Nanobody design against a MerR family transcriptional regulator

The target is a MerR family transcriptional regulator from Actinomycetes.

Target sequence: MRIGELSKATGVSSRALRYYEQQGLLRSERRPNGYREYAPESAEVVAFVQDMFHAGLSSDVIRDILPCAGDEHPRGDCAELLTRVRQIRDELVRQEHRIAERRRRLDAYLAYGYGARQLPAHAGAVR

Starting nanobody, numbered sequentially along the chain: DVQLVESGGGLVQAGGSLRLSCAASGFTPGTILSYWGRQAPGKGREWVSFILSRNGNTAYASSVKGRFTISRDNAKNTLYLQMNNLKPEDTALYYCAKVLIGDLRFRRSWGQGTQVTVSS

None of these binders has been made or assayed, so all structures and effects on binding are predictions.

Step 1. Swapping the binder's Ile32 to Arg in CDR1 and Leu104 to Glu in CDR3 is predicted to impair binding. In the starting design, Ile32 lies against target Glu44 and Ala47, and Leu104 sits among target Ile65, Leu82 and Val85. The variant has no reliable pose. A carboxylate is probably costly in that hydrophobic patch, though the new arginine may share the blame. The starting design remains the running best.

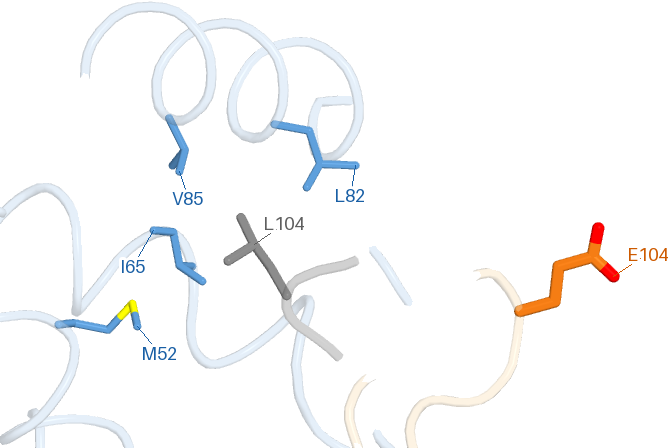
Leu104 to Glu, with the old side chain in gray, the new one in orange, and target Met52, Ile65, Leu82 and Val85 in blue. These views use one predicted model apiece and draw its polar contacts as dashes; the discussion ignores those that don't recur across predictions.

Step 2. With Leu52 to Val in CDR2 and Phe106 to Ile in CDR3, the modelled interface improves greatly, and both swaps enter the running best. Val52 only grazes target Ala9 and Thr10, where leucine rested on Thr10. Ile106 gives up target Val45 but keeps Phe48 and the backbone hydrogen bond with Ala69. Binder Ile32, Arg54 and Asn57 gain packing against target Phe48, Asp51 and Thr10, respectively, while hydrogen bonds from Arg54 to target Gln50 and from Leu104 to target Ala69 disappear. The smaller side chains may let the loops settle differently, but their contributions cannot be separated.

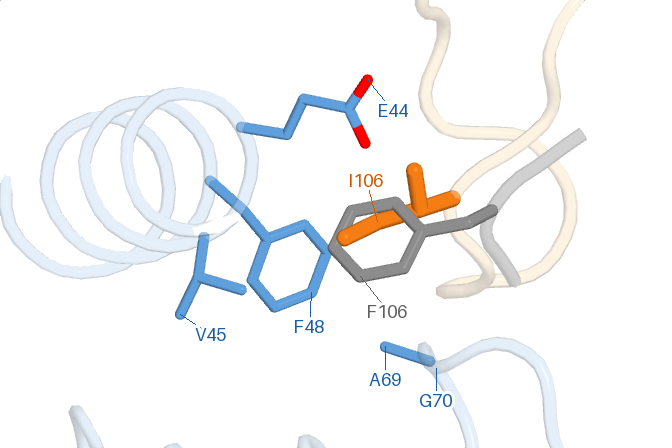
Phe106 to Ile, shown with target Val45, Phe48 and Ala69.

Step 3. Leu33 to Asp in CDR1, Val52 to Ile and Ile101 to Lys in CDR3 are together strongly disfavored by the calculation. Leu33 normally touches target Ala43 and Glu44, Val52 skims target Ala9 and Thr10, and Ile101 leans on target Phe48. The variant cannot be placed with confidence. Plausibly, aspartate is repelled by Glu44 and lysine replaces isoleucine's nonpolar packing poorly.

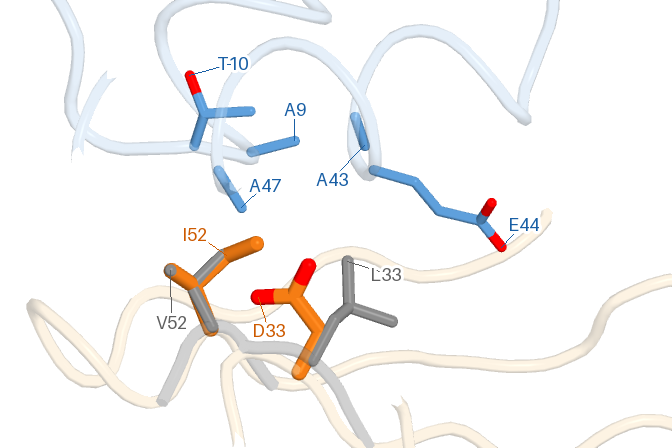
Leu33 to Asp and Val52 to Ile, with target Ala9, Thr10, Ala43 and Glu44.

Step 4. Arg54 to Thr in CDR2, paired with Arg105 to Ala in CDR3, is predicted to be highly deleterious. In the running best, Arg54 forms a salt bridge with target Asp51 and a hydrogen bond with target His54, while Arg105 covers target Ala69. The short replacements presumably lack the reach for these contacts, but no dependable pose emerges, and either swap could be responsible.

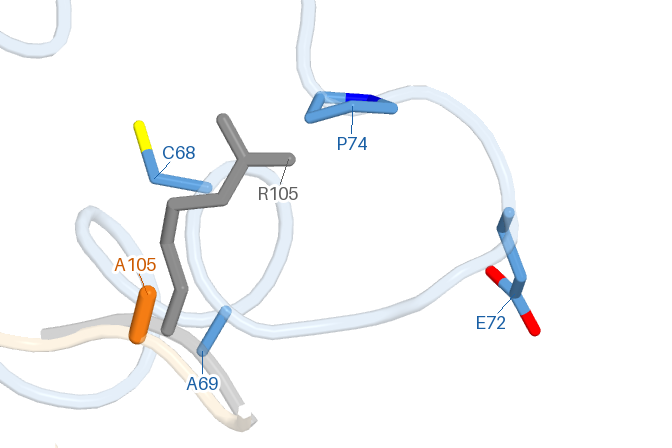
Arg105 to Ala, with target Cys68, Ala69, Glu72 and Pro74.

Step 5. After Asn57 to Val in CDR2 and Arg108 to His in CDR3, the modelled interface deteriorates sharply. Asn57 ordinarily hydrogen-bonds to the backbone of target Lys8 and touches Thr10, and Arg108 pairs with target Glu44. The new arrangement is uncertain. Valine has no side-chain hydrogen-bonding group, and histidine is shorter than arginine and mostly uncharged, so both polar links are probably lost.

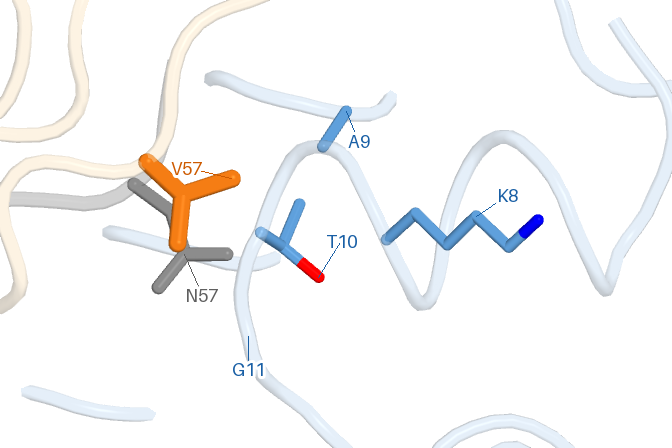
Asn57 to Val, alongside target Lys8, Ala9, Thr10 and Gly11.

Step 6. Ile32 to Tyr with Val52 to Phe is predicted to impair binding severely. Ile32 fits against target Ala47 and Phe48 in the running best, and Val52 is just within reach of target Ala9 and Thr10. Aromatic rings may be too bulky at one or both sites, although there is no trustworthy pose to confirm crowding.

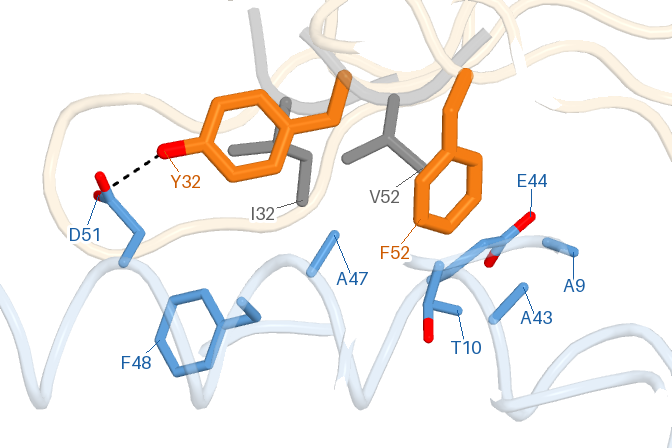
Ile32 to Tyr and Val52 to Phe, with target Ala9, Thr10, Ala47 and Phe48.

Step 7. Leu33 to Ile and, in CDR3, Asp103 to Glu are predicted to be beneficial, and both are carried forward. Ile33 retains target Ala43 and Glu44 and adds Ala47, suggesting that its branching suits this alanine-rich helix face. Glu103, like the aspartate, only brushes target Leu82. Elsewhere, binder Val52 closes on target Thr10, and Asn57 gains a hydrogen bond to the backbone of target Ala9. The contacts point toward Ile33, but neither swap is tested alone.

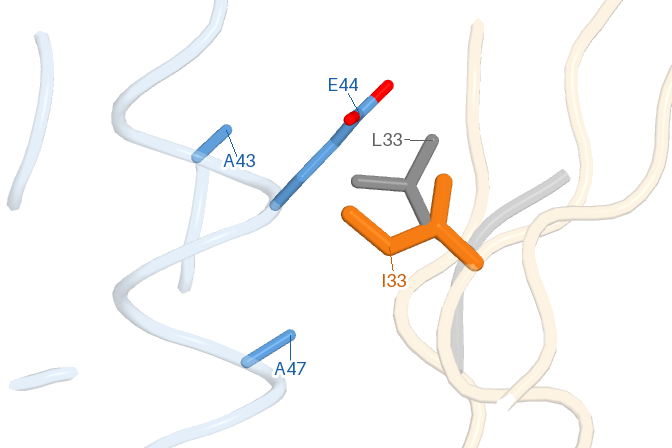
Leu33 to Ile, with target Ala43, Glu44 and Ala47.

Step 8. Ile32 to Gln plus Arg54 to Ser is predicted to be about neutral, so the running best stands. Neither new residue holds a steady contact, which removes Ile32's packing on target Ala47 and Phe48 and Arg54's links to target Asp51 and His54. The contacts gained in step 7 also go. However, binder Tyr35 now hydrogen-bonds to the backbone of target Pro40, and framework Trp47 meets target Met1 and Pro40. These gains may offset the losses.

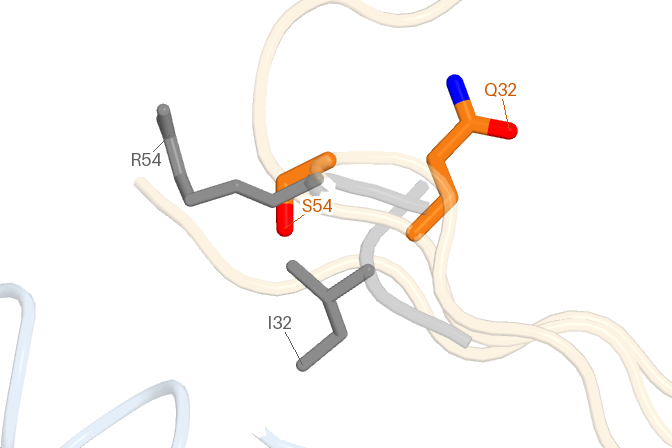
Arg54 to Ser and Ile32 to Gln, with no target residue near enough to draw.

Step 9. The combination of Ile33 to Trp, Phe50 to Gly in CDR2 and Arg108 to Pro is heavily disfavored by the calculation. No convincing pose is found, and each swap offers a possible cause. Tryptophan may overfill Ile33's place against target Ala43, Glu44 and Ala47. Glycine removes the ring covering target Ala9 and Ala43, and proline cannot reproduce Arg108's salt bridge to Glu44.

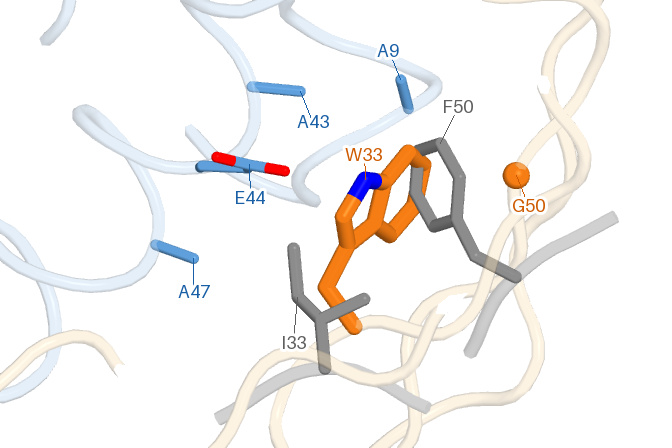
Ile33 to Trp and Phe50 to Gly, with target Ala9, Ala43, Glu44 and Ala47.

Step 10. Val52 to Leu, Ile101 to Leu and Glu103 to Asn are jointly predicted to be very deleterious. The original residues touch target Thr10, Phe48 and, lightly, Leu82, respectively, and the variant's placement is unresolved. These contacts do not explain so large an effect from fairly conservative swaps, though Leu52 does undo part of step 2.

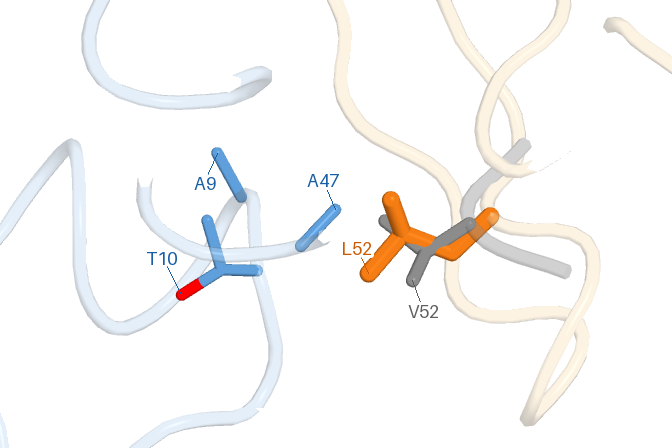
Val52 to Leu, shown with target Ala9, Thr10 and Ala47.

Step 11. Swapping Phe50 to Leu and Arg54 to Ser makes the modelled interface deteriorate markedly. Where Phe50 sits firmly on target Ala9 and Ala43, leucine only skims Met1 and Ala43. Ser54 scarcely reaches target Asp51, and binder Val52 and Asn57 lose their packing around target Thr10. Since Ser54 is tolerated in step 8, losing the ring is the likelier cause, although the accompanying swap differs there.

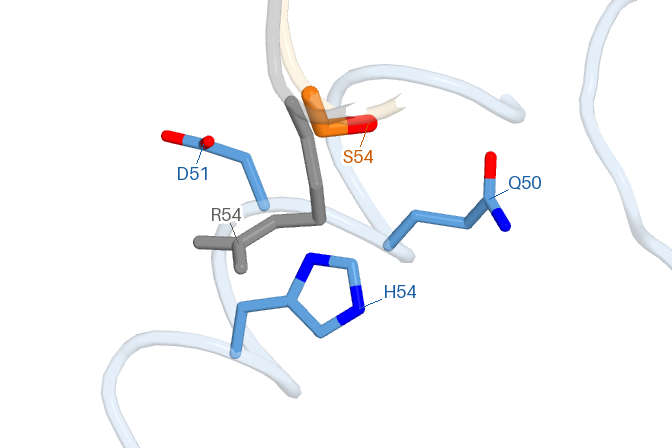
Arg54 to Ser, with target Gln50, Asp51 and His54.

Step 12. Gly30 to Asn, Thr31 to Val and Tyr35 to Lys, all in CDR1, are predicted to improve binding and join the running best. Positions 30 and 31 have no lasting target contact before or after. Lys35 replaces tyrosine's hydrogen bond to target Glu44 with a salt bridge, a plausible but unisolated source of the gain. Binder Trp47 picks up target Met1 and Pro40, and Phe50 also reaches Met1. Meanwhile, Val52 and Asn57 leave target Thr10, and Asn57 loses its hydrogen bond to target Ala9.

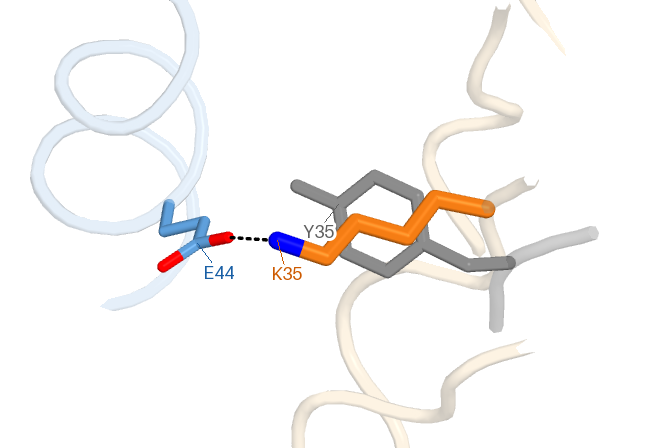
Tyr35 to Lys, shown with target Glu44.

Step 13. Arg54 to Thr with Val99 to His in CDR3 is disfavored by the calculation. Thr54 makes only glancing contact with target Gln50 and Asp51, forfeiting arginine's salt bridge and hydrogen bond. His99 hydrogen-bonds to target Glu44, which valine simply rested against, but the Lys35 salt bridge disappears, perhaps through competition for that carboxylate. Binder Lys65 also comes near the like-charged target Lys8, and contacts with target Met1 are lost. New packing on target Ala9 and Met52 apparently does not compensate.

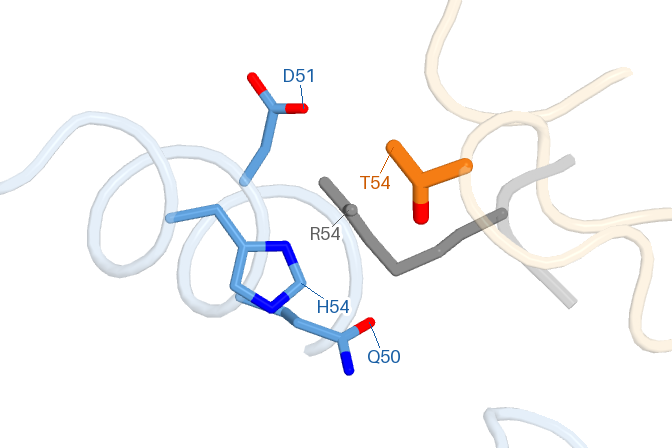
Arg54 to Thr, with target Gln50, Asp51 and His54.

Step 14. Asn57 to Asp, Leu104 to Val and Arg105 to Tyr are predicted to impair binding greatly. With no credible pose, only the old contacts offer clues. Aspartate cannot donate a hydrogen bond as Asn57 probably does to the backbone of target Lys8. Valine may be too short to span target Ile65, Leu82 and Val85, and tyrosine may not reproduce Arg105's packing against target Ala69 and hydrogen bond to His73.

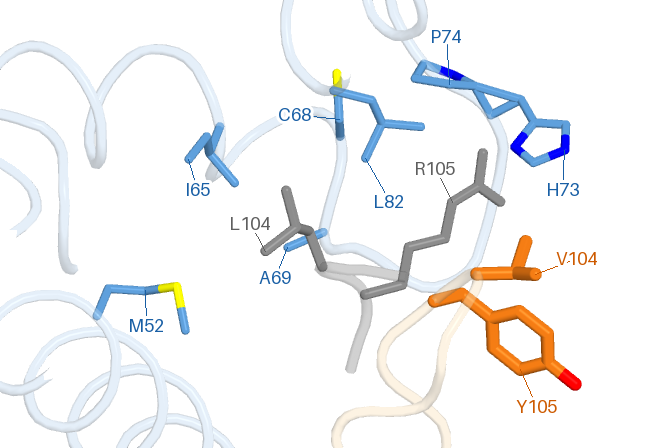
Arg105 to Tyr and Leu104 to Val, with target Ile65, Ala69, His73 and Leu82.

Step 15. Under Ile33 to Leu, Phe50 to Ala and Leu104 to Asn, the modelled interface deteriorates badly. The binder finds no well-defined position, probably because nonpolar packing is reduced at several sites. Leu33 reverses the swap that reached target Ala47, alanine cannot cover target Met1, Ala9 and Ala43 as Phe50 does, and Asn104 offers a polar amide to target Ile65, Leu82 and Val85.

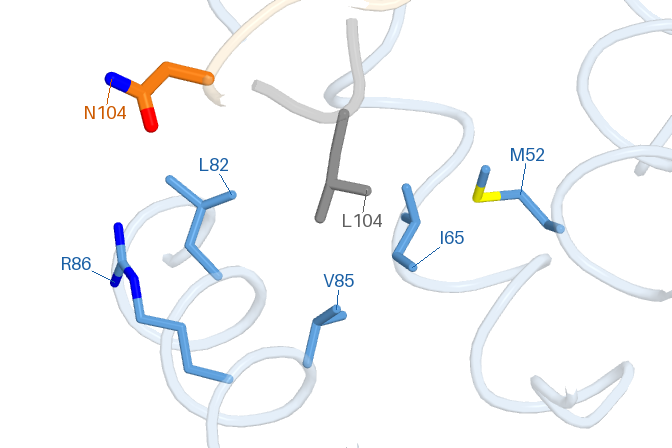
Leu104 to Asn, with target Met52, Ile65, Leu82 and Val85.

Step 16. Ile33 to Asn together with Glu103 to Val is predicted to be strongly deleterious. Asn33 keeps target Glu44 but lets go of Ala43 and Ala47, whose methyl groups likely prefer an aliphatic partner. Binder Ile32 also loses target Phe48, and Arg54 loses its packing against target His54. Val103 contacts target Leu82 more fully than glutamate does, and Ile32 and Phe50 gain target Glu44 and Pro40, respectively, but this seems insufficient.

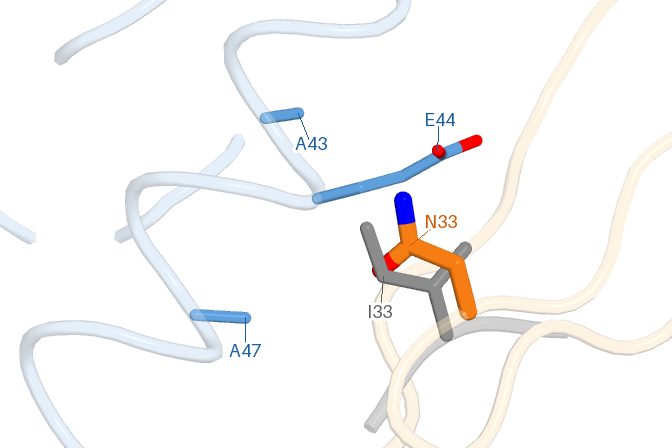
Ile33 to Asn, with target Ala43, Glu44 and Ala47.

Step 17. Leu104 to Gln and Arg105 to Ile are disfavored by the calculation by a wide margin. Of target Ile65, Leu82 and Val85, Gln104 retains only a faint contact with Leu82. Ile105 stays on target Ala69, joined by binder Ile106, but lacks arginine's packing and hydrogen bond with target His73. Binder Arg54 again loses packing against target His54. Both the vacated hydrophobic patch and the missing polar link may contribute.

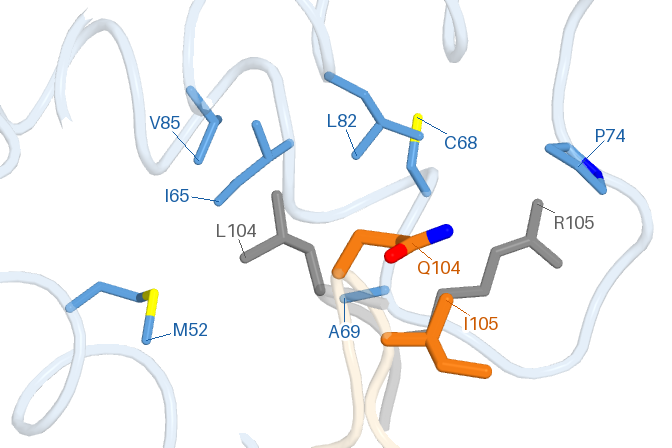
Arg105 to Ile and Leu104 to Gln, with target Ile65, Ala69, Leu82 and Val85.

The overall best is the design from step 12, carrying Gly30 to Asn, Thr31 to Val, Leu33 to Ile, Tyr35 to Lys, Leu52 to Val, Asp103 to Glu and Phe106 to Ile. The calculation favors it strongly over the start, with moderate confidence in its interface.

Final sequence: DVQLVESGGGLVQAGGSLRLSCAASGFTPNVIISKWGRQAPGKGREWVSFIVSRNGNTAYASSVKGRFTISRDNAKNTLYLQMNNLKPEDTALYYCAKVLIGELRIRRSWGQGTQVTVSS

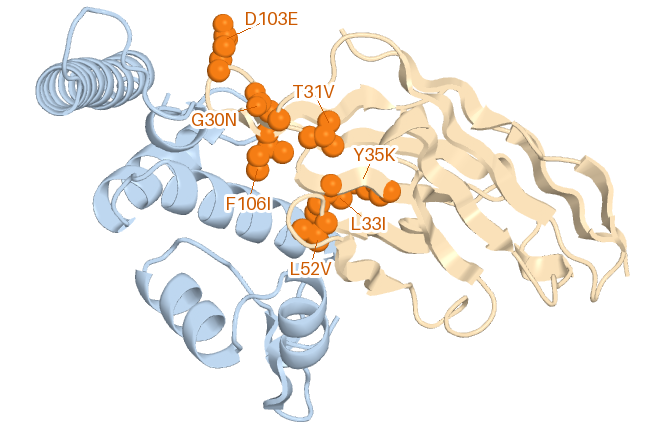
The final complex, with the target in pale blue, the binder in pale orange and side chains that differ from the start as orange spheres.

For this target, the predictions favor closely fitted nonpolar side chains along the helices, though individual preferences are inferred from combined swaps. Binder Ile33 covers target Ala43 and Ala47, the Phe50 ring spans target Met1, Ala9 and Ala43, and Ile32, Ile101 and Ile106 gather around target Phe48. Leu104 fills the patch of target Ile65, Leu82 and Val85, and every variant replacing it is disfavored. At binder position 52, compact valine appears preferable to anything larger that was tried.

Around this packing, the predictions favor positive charges at binder positions 35 and 108, facing target Glu44. The favored design also keeps Asn55 and Asn57 for hydrogen bonds to the target backbone at Thr10 and Lys8, and Arg105 for target His73. Arg54 complements target Asp51 and His54, although it and Ile32 can be replaced together at little predicted cost when other contacts form. The calculations argue against polar or very bulky residues at binder position 33, losing the ring at 50, shorter or polar residues at 104, and removing the positive partners of target Glu44.